A minibinder against a Brevundimonas nucleoside diphosphate kinase regulator

The binder covers a surface of helices, loops and short strands on the nucleoside diphosphate kinase regulator of an unclassified Brevundimonas, where hydrophobic side chains lie among polar groups. Every structure and binding effect described here is a computational prediction, not a measurement.

The target, possibly one domain of the full protein: MSPRPKIYIGAADHDRLSRLVGDMPGAGVAGLLQQELDRAVVEPEGRPARGAPLYRWLHYVDGRSETPRRIQIVMPQDADIDAGKVSILSHVGAGLIGLAEGRTIAWTDPSGAERRLTLVRIEEPEDG

The 64-residue starting binder: HFLGIGKKMSKKEAEEYADELAKSATKYARDEDVIYIEDKNYIYYFIRDFDDPNIYWLFGVRKR

Structure prediction before any mutation:
């Protein structure tokens, strides 16, 4: 398991994610997300994001594919795989949240295969 | 405020239960790892286990 890179989460995202996972047991992806939130660098609102935020179009590469994918990480009620909207509670969402451009998160899946996600780009906000 | 259950179940059980809950759902959303179901009184999260893809966690939250 590679060392976990720093993550950067805006204050509003940090608040709503903390509420989402705060009433869940510490097992599974919810527990991992809580650990990430506890160690995250929390950033004030209104500045360019240093790490992947919620509801922003992102480009990432899965180590099993060379083709970049374009997704948004969303709250679970807004998930829609056909529209590229992945839940924050999915492995992809939890892995990419707060990750800086160019950084890779890696883990070993239950079959023993190494999985890698690399965040390629955080698109500019749409209301700019 | 609702107390989550944190119940583990097989993938088959989770999908069957989610299908049953979906019949009366006011909102349904999902991706590969997570099923979100909302009815009049509750929100249900079915979350695939990080380590074992054949296991799901069910958390229930009462709506306010």
């Amino acid at each position: 398991m590679s060392p976990r890179p720093k993550i950067y989460i805006g204050a509003a995202d940090h608040d709503r994610l903390s509420r989402l996972v705060g009433d869940m047991p510490g097992a599974g992806v919810a527990g991992l997300l809580q650990q990430e939130l506890d160690r995250a660098v929390v950033e004030p609102e209104g500045r360019p994001a240093r790490g992947a935020p919620l509801y922003r179009w992102l480009h990432y590469v899965d180590g099993r594919s060379e083709t970049p994918r374009r997704i948004q990480i969303v709250m679970p009620q807004d998930a829609d795989i056909d529209a590229g909207k992945v839940s924050i509670l999915s492995h992809v969402g939890a892995g990419l949240i707060g990750l800086a451009e160019g950084r890779t998160i890696a883990w070993t899946d239950p079959s023993g295969a190494e999985r890698r996600l690399t965040l390629v780009r955080i698109e500019e906000p749409e209301d700019g | 405020h609702f107390l989550g259950i944190g119940k583990k179940m097989s993938k088959k059980e989770a999908e069957e239960y989610a299908d049953e809950l979906a019949k009366s759902a006011t909102k349904y959303a999902r991706d590969e790892d997570v099923i979100y179901i909302e009815d009049k009184n509750y929100i249900y999260y079915f979350i695939r286990d990080f380590d074992d893809p054949n296991i799901y966690w069910l958390f229930g939250v009462r709506k306010r």

At the start, binder K27, A29 and Y36 meet target Q77, while binder D31, D33 and V34 lie along target V86 to H91. Binder Y45, I47 and F59 gather around target M24, and binder F50 rests in a patch that includes target W107. All mutations are in the binder, and each mutant is compared with the template, the best design up to that point.

In the event of F50M/W57E, affinity for the target will probably increase. Methionine in loop position 50 keeps the phenylalanine's contacts with target L32, H91 and W107 and adds G28 and V29, perhaps because a flexible chain follows this surface better than a ring. On strand 5, E57 only grazes target A27, against which the tryptophan packs. The two effects cannot be separated, and both mutations enter the template.

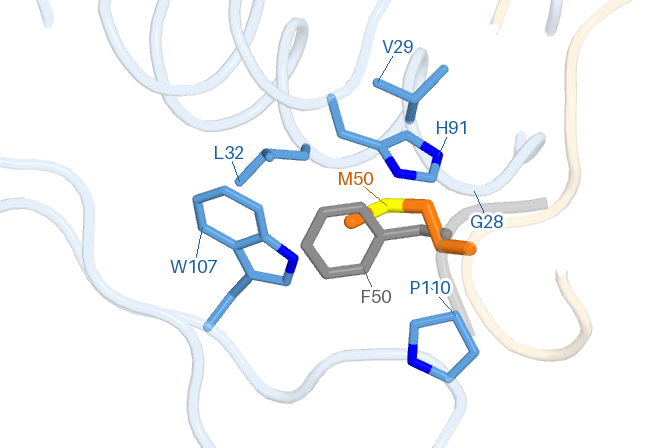
F50M beside target G28, V29, L32, H91 and W107, with the old side chain gray, the new one orange and target residues blue. Here and below, any dashes link polar atoms that lie close in one sampled model; the discussion ignores those that don't recur across predictions.

In the A29K/Y36H/D49H/F59M mutant, the binder's predicted hold on the target is far weaker. No reliable binding position emerges, so only the old contacts offer clues. Binder A29 on strand 2 and Y36 on strand 3 both lean on target Q77, and F59 on strand 5 covers target M24. A long, charged lysine and two smaller replacements may disrupt these fits. The template stays.

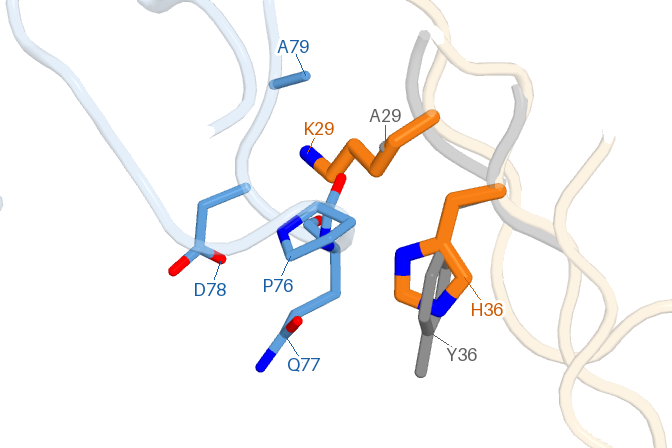
A29K and Y36H, overlaid on the template's pose, near target P76, Q77 and A79.

For I47K/D49K, the predicted result is a large loss of binding relative to the template. K47 on strand 4 still touches target L89 and reaches V29, but brings a charge to hydrophobic neighbors, a likely cost. Loop residue 49 loses its faint contact with target H91, and the hydrogen bond from binder R48's backbone to H91 goes too, although binder D33 gains one. Neither lysine is kept.

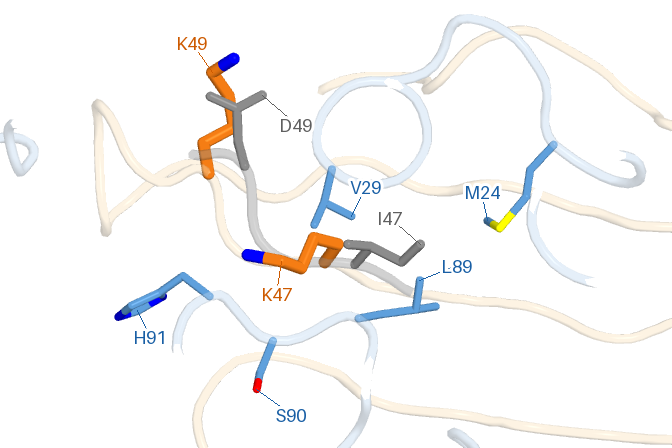
I47K and D49K with target M24, V29, L89 and H91.

If the binder undergoes Y36W/M50Y, its complex with the target is expected to form less readily. W36 meets the same target P76 and Q77 as the tyrosine. Y50, like the original phenylalanine, touches target L32, H91 and W107 but misses G28 and V29, and binder R48's bond to H91 is lost. A ring at 50 may fit less well, though the bulkier W36 could share the blame. The template is unchanged.

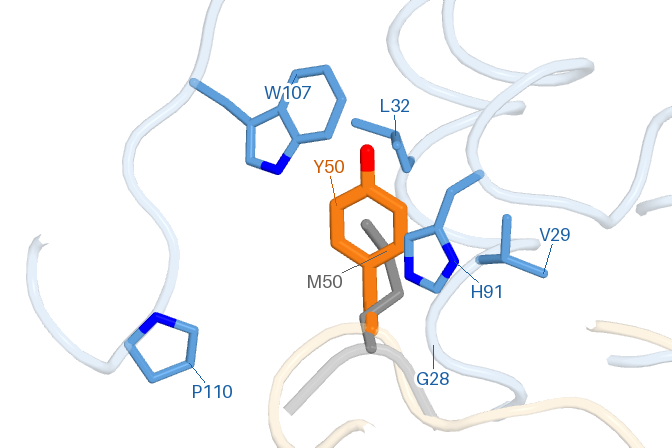
M50Y among target G28, V29, L32, H91 and W107.

With K7I/D51F, affinity will probably rise. The aspartate at loop position 51 hardly reaches target P110, whereas phenylalanine packs against both D109 and P110. Aromatic rings sit well against proline, and removing an acid near D109 may ease repulsion. Position 7 has no lasting target contact either way, making D51F the likelier cause. Both are carried forward.

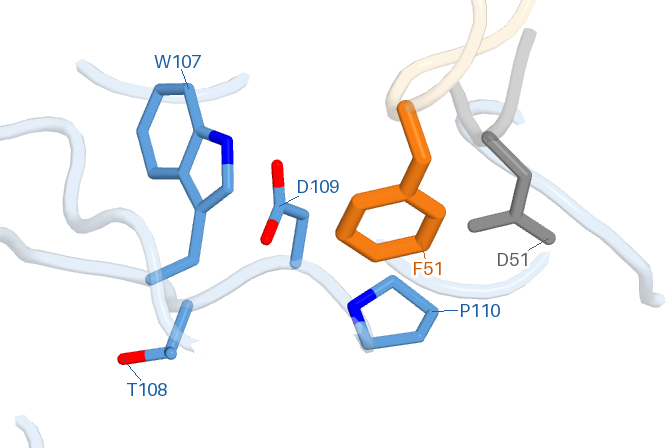
D51F next to target W107, T108, D109 and P110.

In the D33S/M50P mutant, the modelled hold is about the same. Loop residue D33 packs on target S90 and H91 and hydrogen-bonds to the H91 backbone, while serine merely brushes S90. P50 touches target G28 and V29 but gives up L32, H91 and W107, and the backbones of binder R48 and D49 lose their bonds to H91. The contacts do not explain why so much can go at so little cost. The template stays.

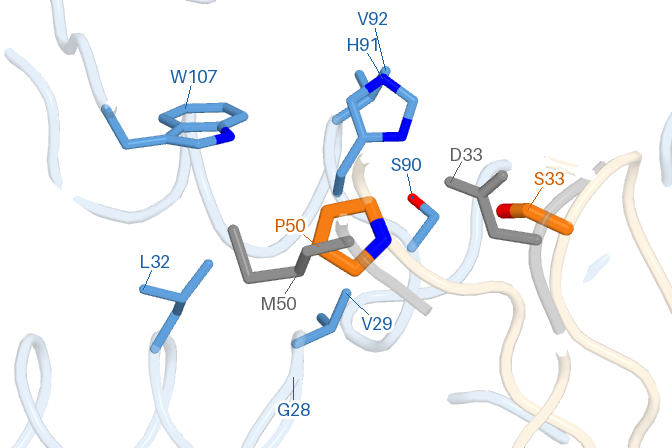
M50P and D33S with target G28, V29, S90, H91 and W107.

For I7K/M50F/F51D/Y56F, the computed result is a loss relative to the template. Three of these restore starting residues. F50 misses target V29, and D51 gives up the packing on target D109 and P110. Positions 7 and 56 stay clear of the target, so the two loop contacts are the probable cause. This mutant is set aside.

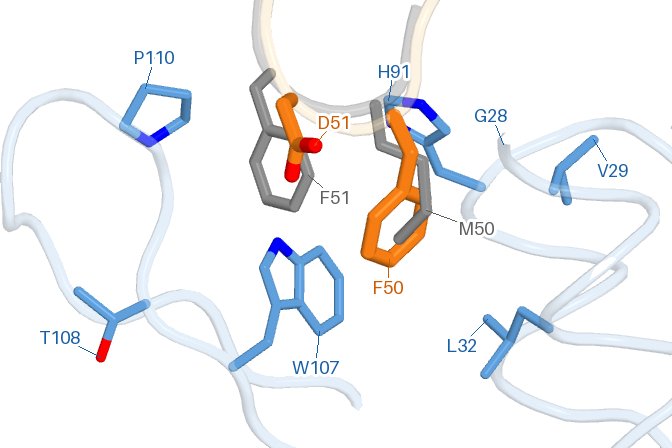
M50F and F51D near target V29, L32, H91, W107 and P110.

If the binder undergoes F2Y/Y36R, the complex is predicted to form far less readily. Y2, in a loop, gains contacts with target D23 and P25, and R36 still meets P76 and Q77. Elsewhere, binder K27 leaves target Q77, Y45 leaves L20 and I47 leaves M24. A flexible, charged arginine may seat the sheet less well than a tyrosine ring, or Y2 may shift it. Neither is adopted.

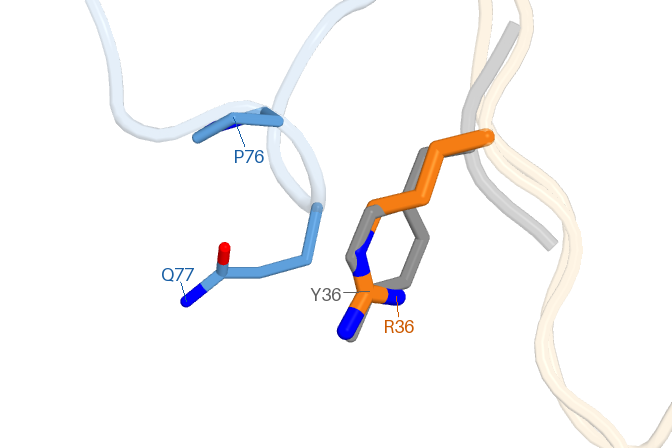
Y36R against target P76 and Q77.

In the event of G6D/K27M/D31S/V61K, affinity will probably fall sharply. D6 picks up target P25, M27 keeps Q77, and K61 adds a salt bridge to target D23 and a hydrogen bond to the L20 backbone. On strand 2, however, S31 loses the aspartate's packing on target A79 and V86 and its hydrogen bond to the S87 backbone. Binder D33 also lets go of the H91 backbone. These losses plausibly outweigh the new contacts, and the template stays.

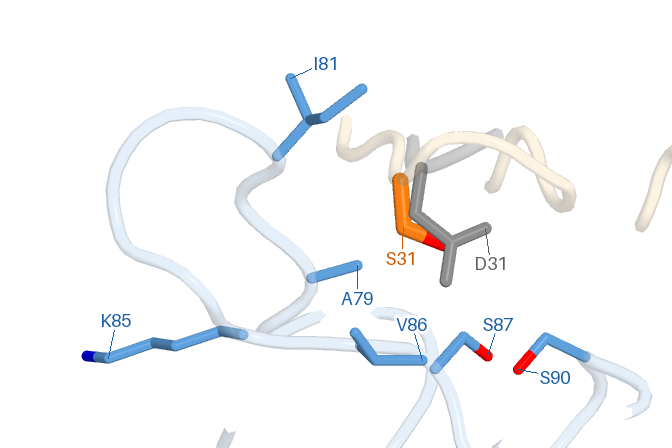
D31S near target A79, I81, K85, V86 and S87.

In the F2I/R30K/Y36Q/F59M mutant, the predicted hold is much weaker. The binder finds no dependable placement. In the template, F2 and R30 have little or no target contact, whereas Y36 covers target P76 and Q77 and F59 covers M24. Removing those two rings is the likelier problem, and nothing is kept.

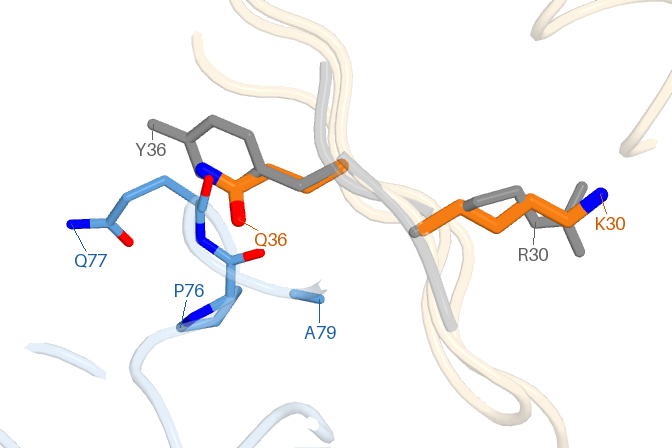
Y36Q and R30K, overlaid on the template's pose, beside target P76, Q77 and A79.

For R30F/D31G/V34E/Y36F, the computed result is a large loss. The binding position is again uncertain. Glycine cannot supply D31's side-chain bond to target S87, and glutamate puts a charge where V34, on strand 3, packs against target S87, L89 and S90. Either could be costly, which leaves the milder Y36F impossible to judge. The template stands.

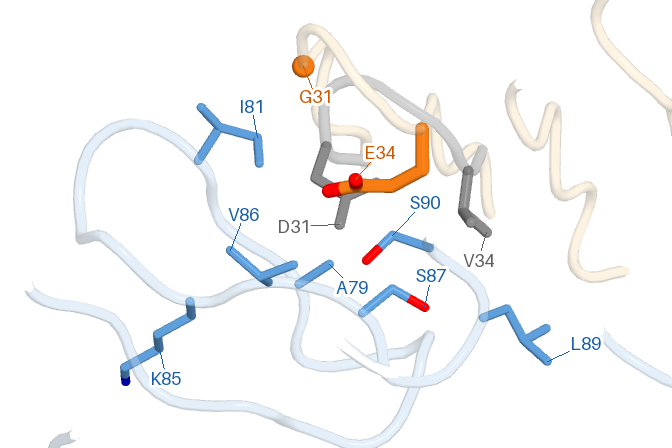
V34E and D31G with target A79, V86, S87, L89 and S90.

If the binder undergoes F2H/A29I/F59Q/V61L, the complex is expected to form much less readily. No trustworthy arrangement is found. Branched isoleucine may crowd the place where A29 meets target Q77 and A79, and polar glutamine seems a poor substitute for F59 against target M24. All four mutations are dropped.

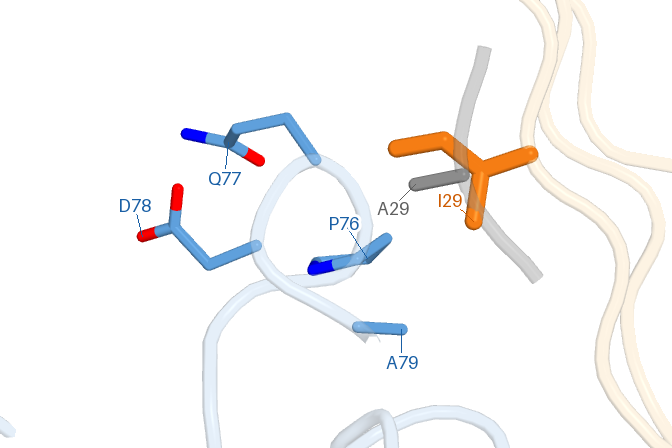
A29I beside target P76, Q77, D78 and A79.

With F2Y/D31N, affinity will probably drop steeply. The complex has no convincing geometry. Asparagine is close to aspartate in size but lacks its charge, and should accept a hydrogen bond from the target S87 backbone less strongly. F2Y also appears in an earlier poor mutant, however, so D31N cannot take all the blame. The template stays.

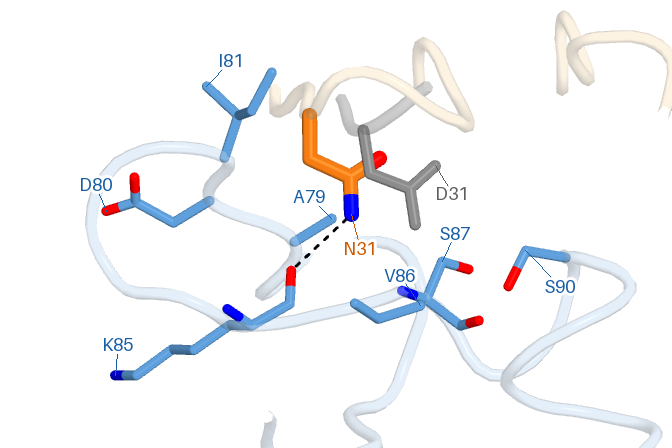
D31N near target A79, K85, V86 and S87.

In the A29P/D31G/Y36F/V61I mutant, the modelled hold is far weaker. The binder's position is unresolved. Proline and glycine both tend to destabilize strands, and here they fall together on strand 2, which faces target Q77, A79 and V86. D31's bond to target S87 is necessarily lost. None of these is carried forward.

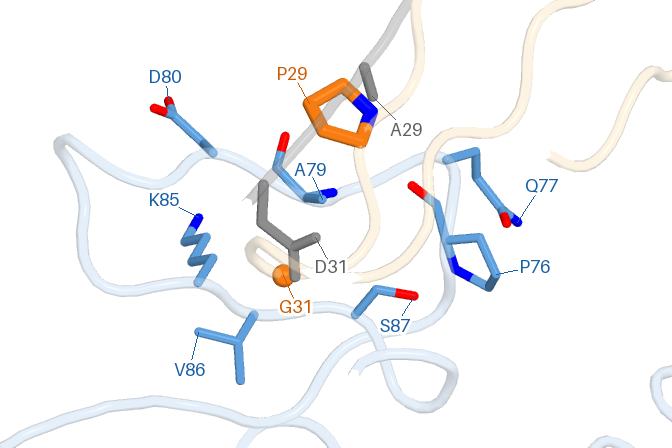
D31G and A29P, overlaid on the template's pose, with target Q77, A79, V86 and S87.

For A29V/D49T, the predicted result is a large loss relative to the template. V29 in the binder keeps target Q77 but loses A79. T49 preserves the backbone bond to target H91, yet nearby F51 leaves target D109 and P110, and binder P53 touches P110 instead. Crowding at 29 or a reshaped loop could be responsible. The template is retained.

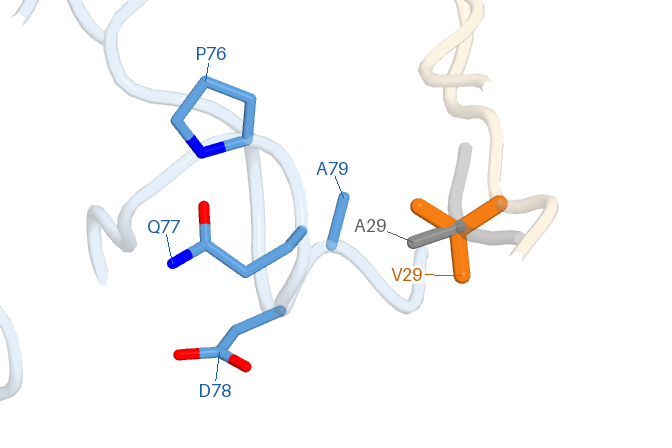
A29V against target P76, Q77, D78 and A79.

If the binder undergoes G6P/K11A/Y56F/R64N, the complex is predicted to form more readily. None of these positions, in two loops, helix 1 and strand 5, steadily touches the target before or after. Binder M50 gains target G28 and F59 gains D23, while I47 loses M24 and L89. The contacts give no clear explanation, though proline might stiffen its loop and alanine favors a helix. All four are kept.

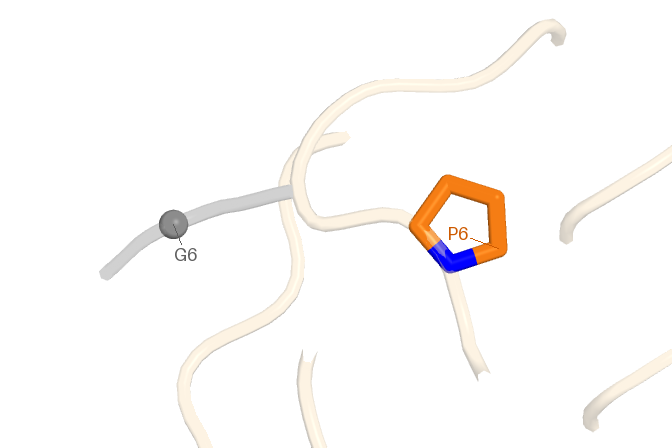
G6P, with the previous binder overlaid on the new pose and no target residue near enough to show.

This is the best design overall, with a confidently modelled interface and much stronger predicted binding than the start. It carries G6P/K7I/K11A/F50M/D51F/Y56F/W57E/R64N: HFLGIPIKMSAKEAEEYADELAKSATKYARDEDVIYIEDKNYIYYFIRDMFDPNIFELFGVRKN

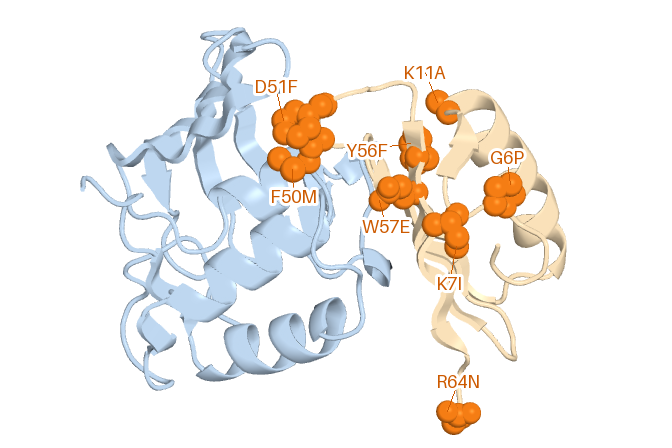
The final complex, with the target pale blue, the binder pale orange and side chains that differ from the start as orange spheres.

The predictions favor a binder that keeps its sheet contacts: small A29 against target Q77 and A79, acidic D31 at the target S87 backbone, hydrophobic V34 against target L89, and aromatic Y36 over target P76 and Q77. Binder Y45 and F59 supply rings around target M24. In the loop, they favor flexible, nonpolar M50 against target G28, V29 and W107, and aromatic F51 along target W107 to P110. Binder D33 and the backbones of R48 and D49 hydrogen-bond to target H91, though one mutant sheds these bonds at little predicted cost.

The predictions argue against larger residues at binder position 29, replacing D31, Y36 or F59, rings at 50, and charges at 34 or 47. Because every mutant combines mutations, these are patterns across mutants rather than isolated effects.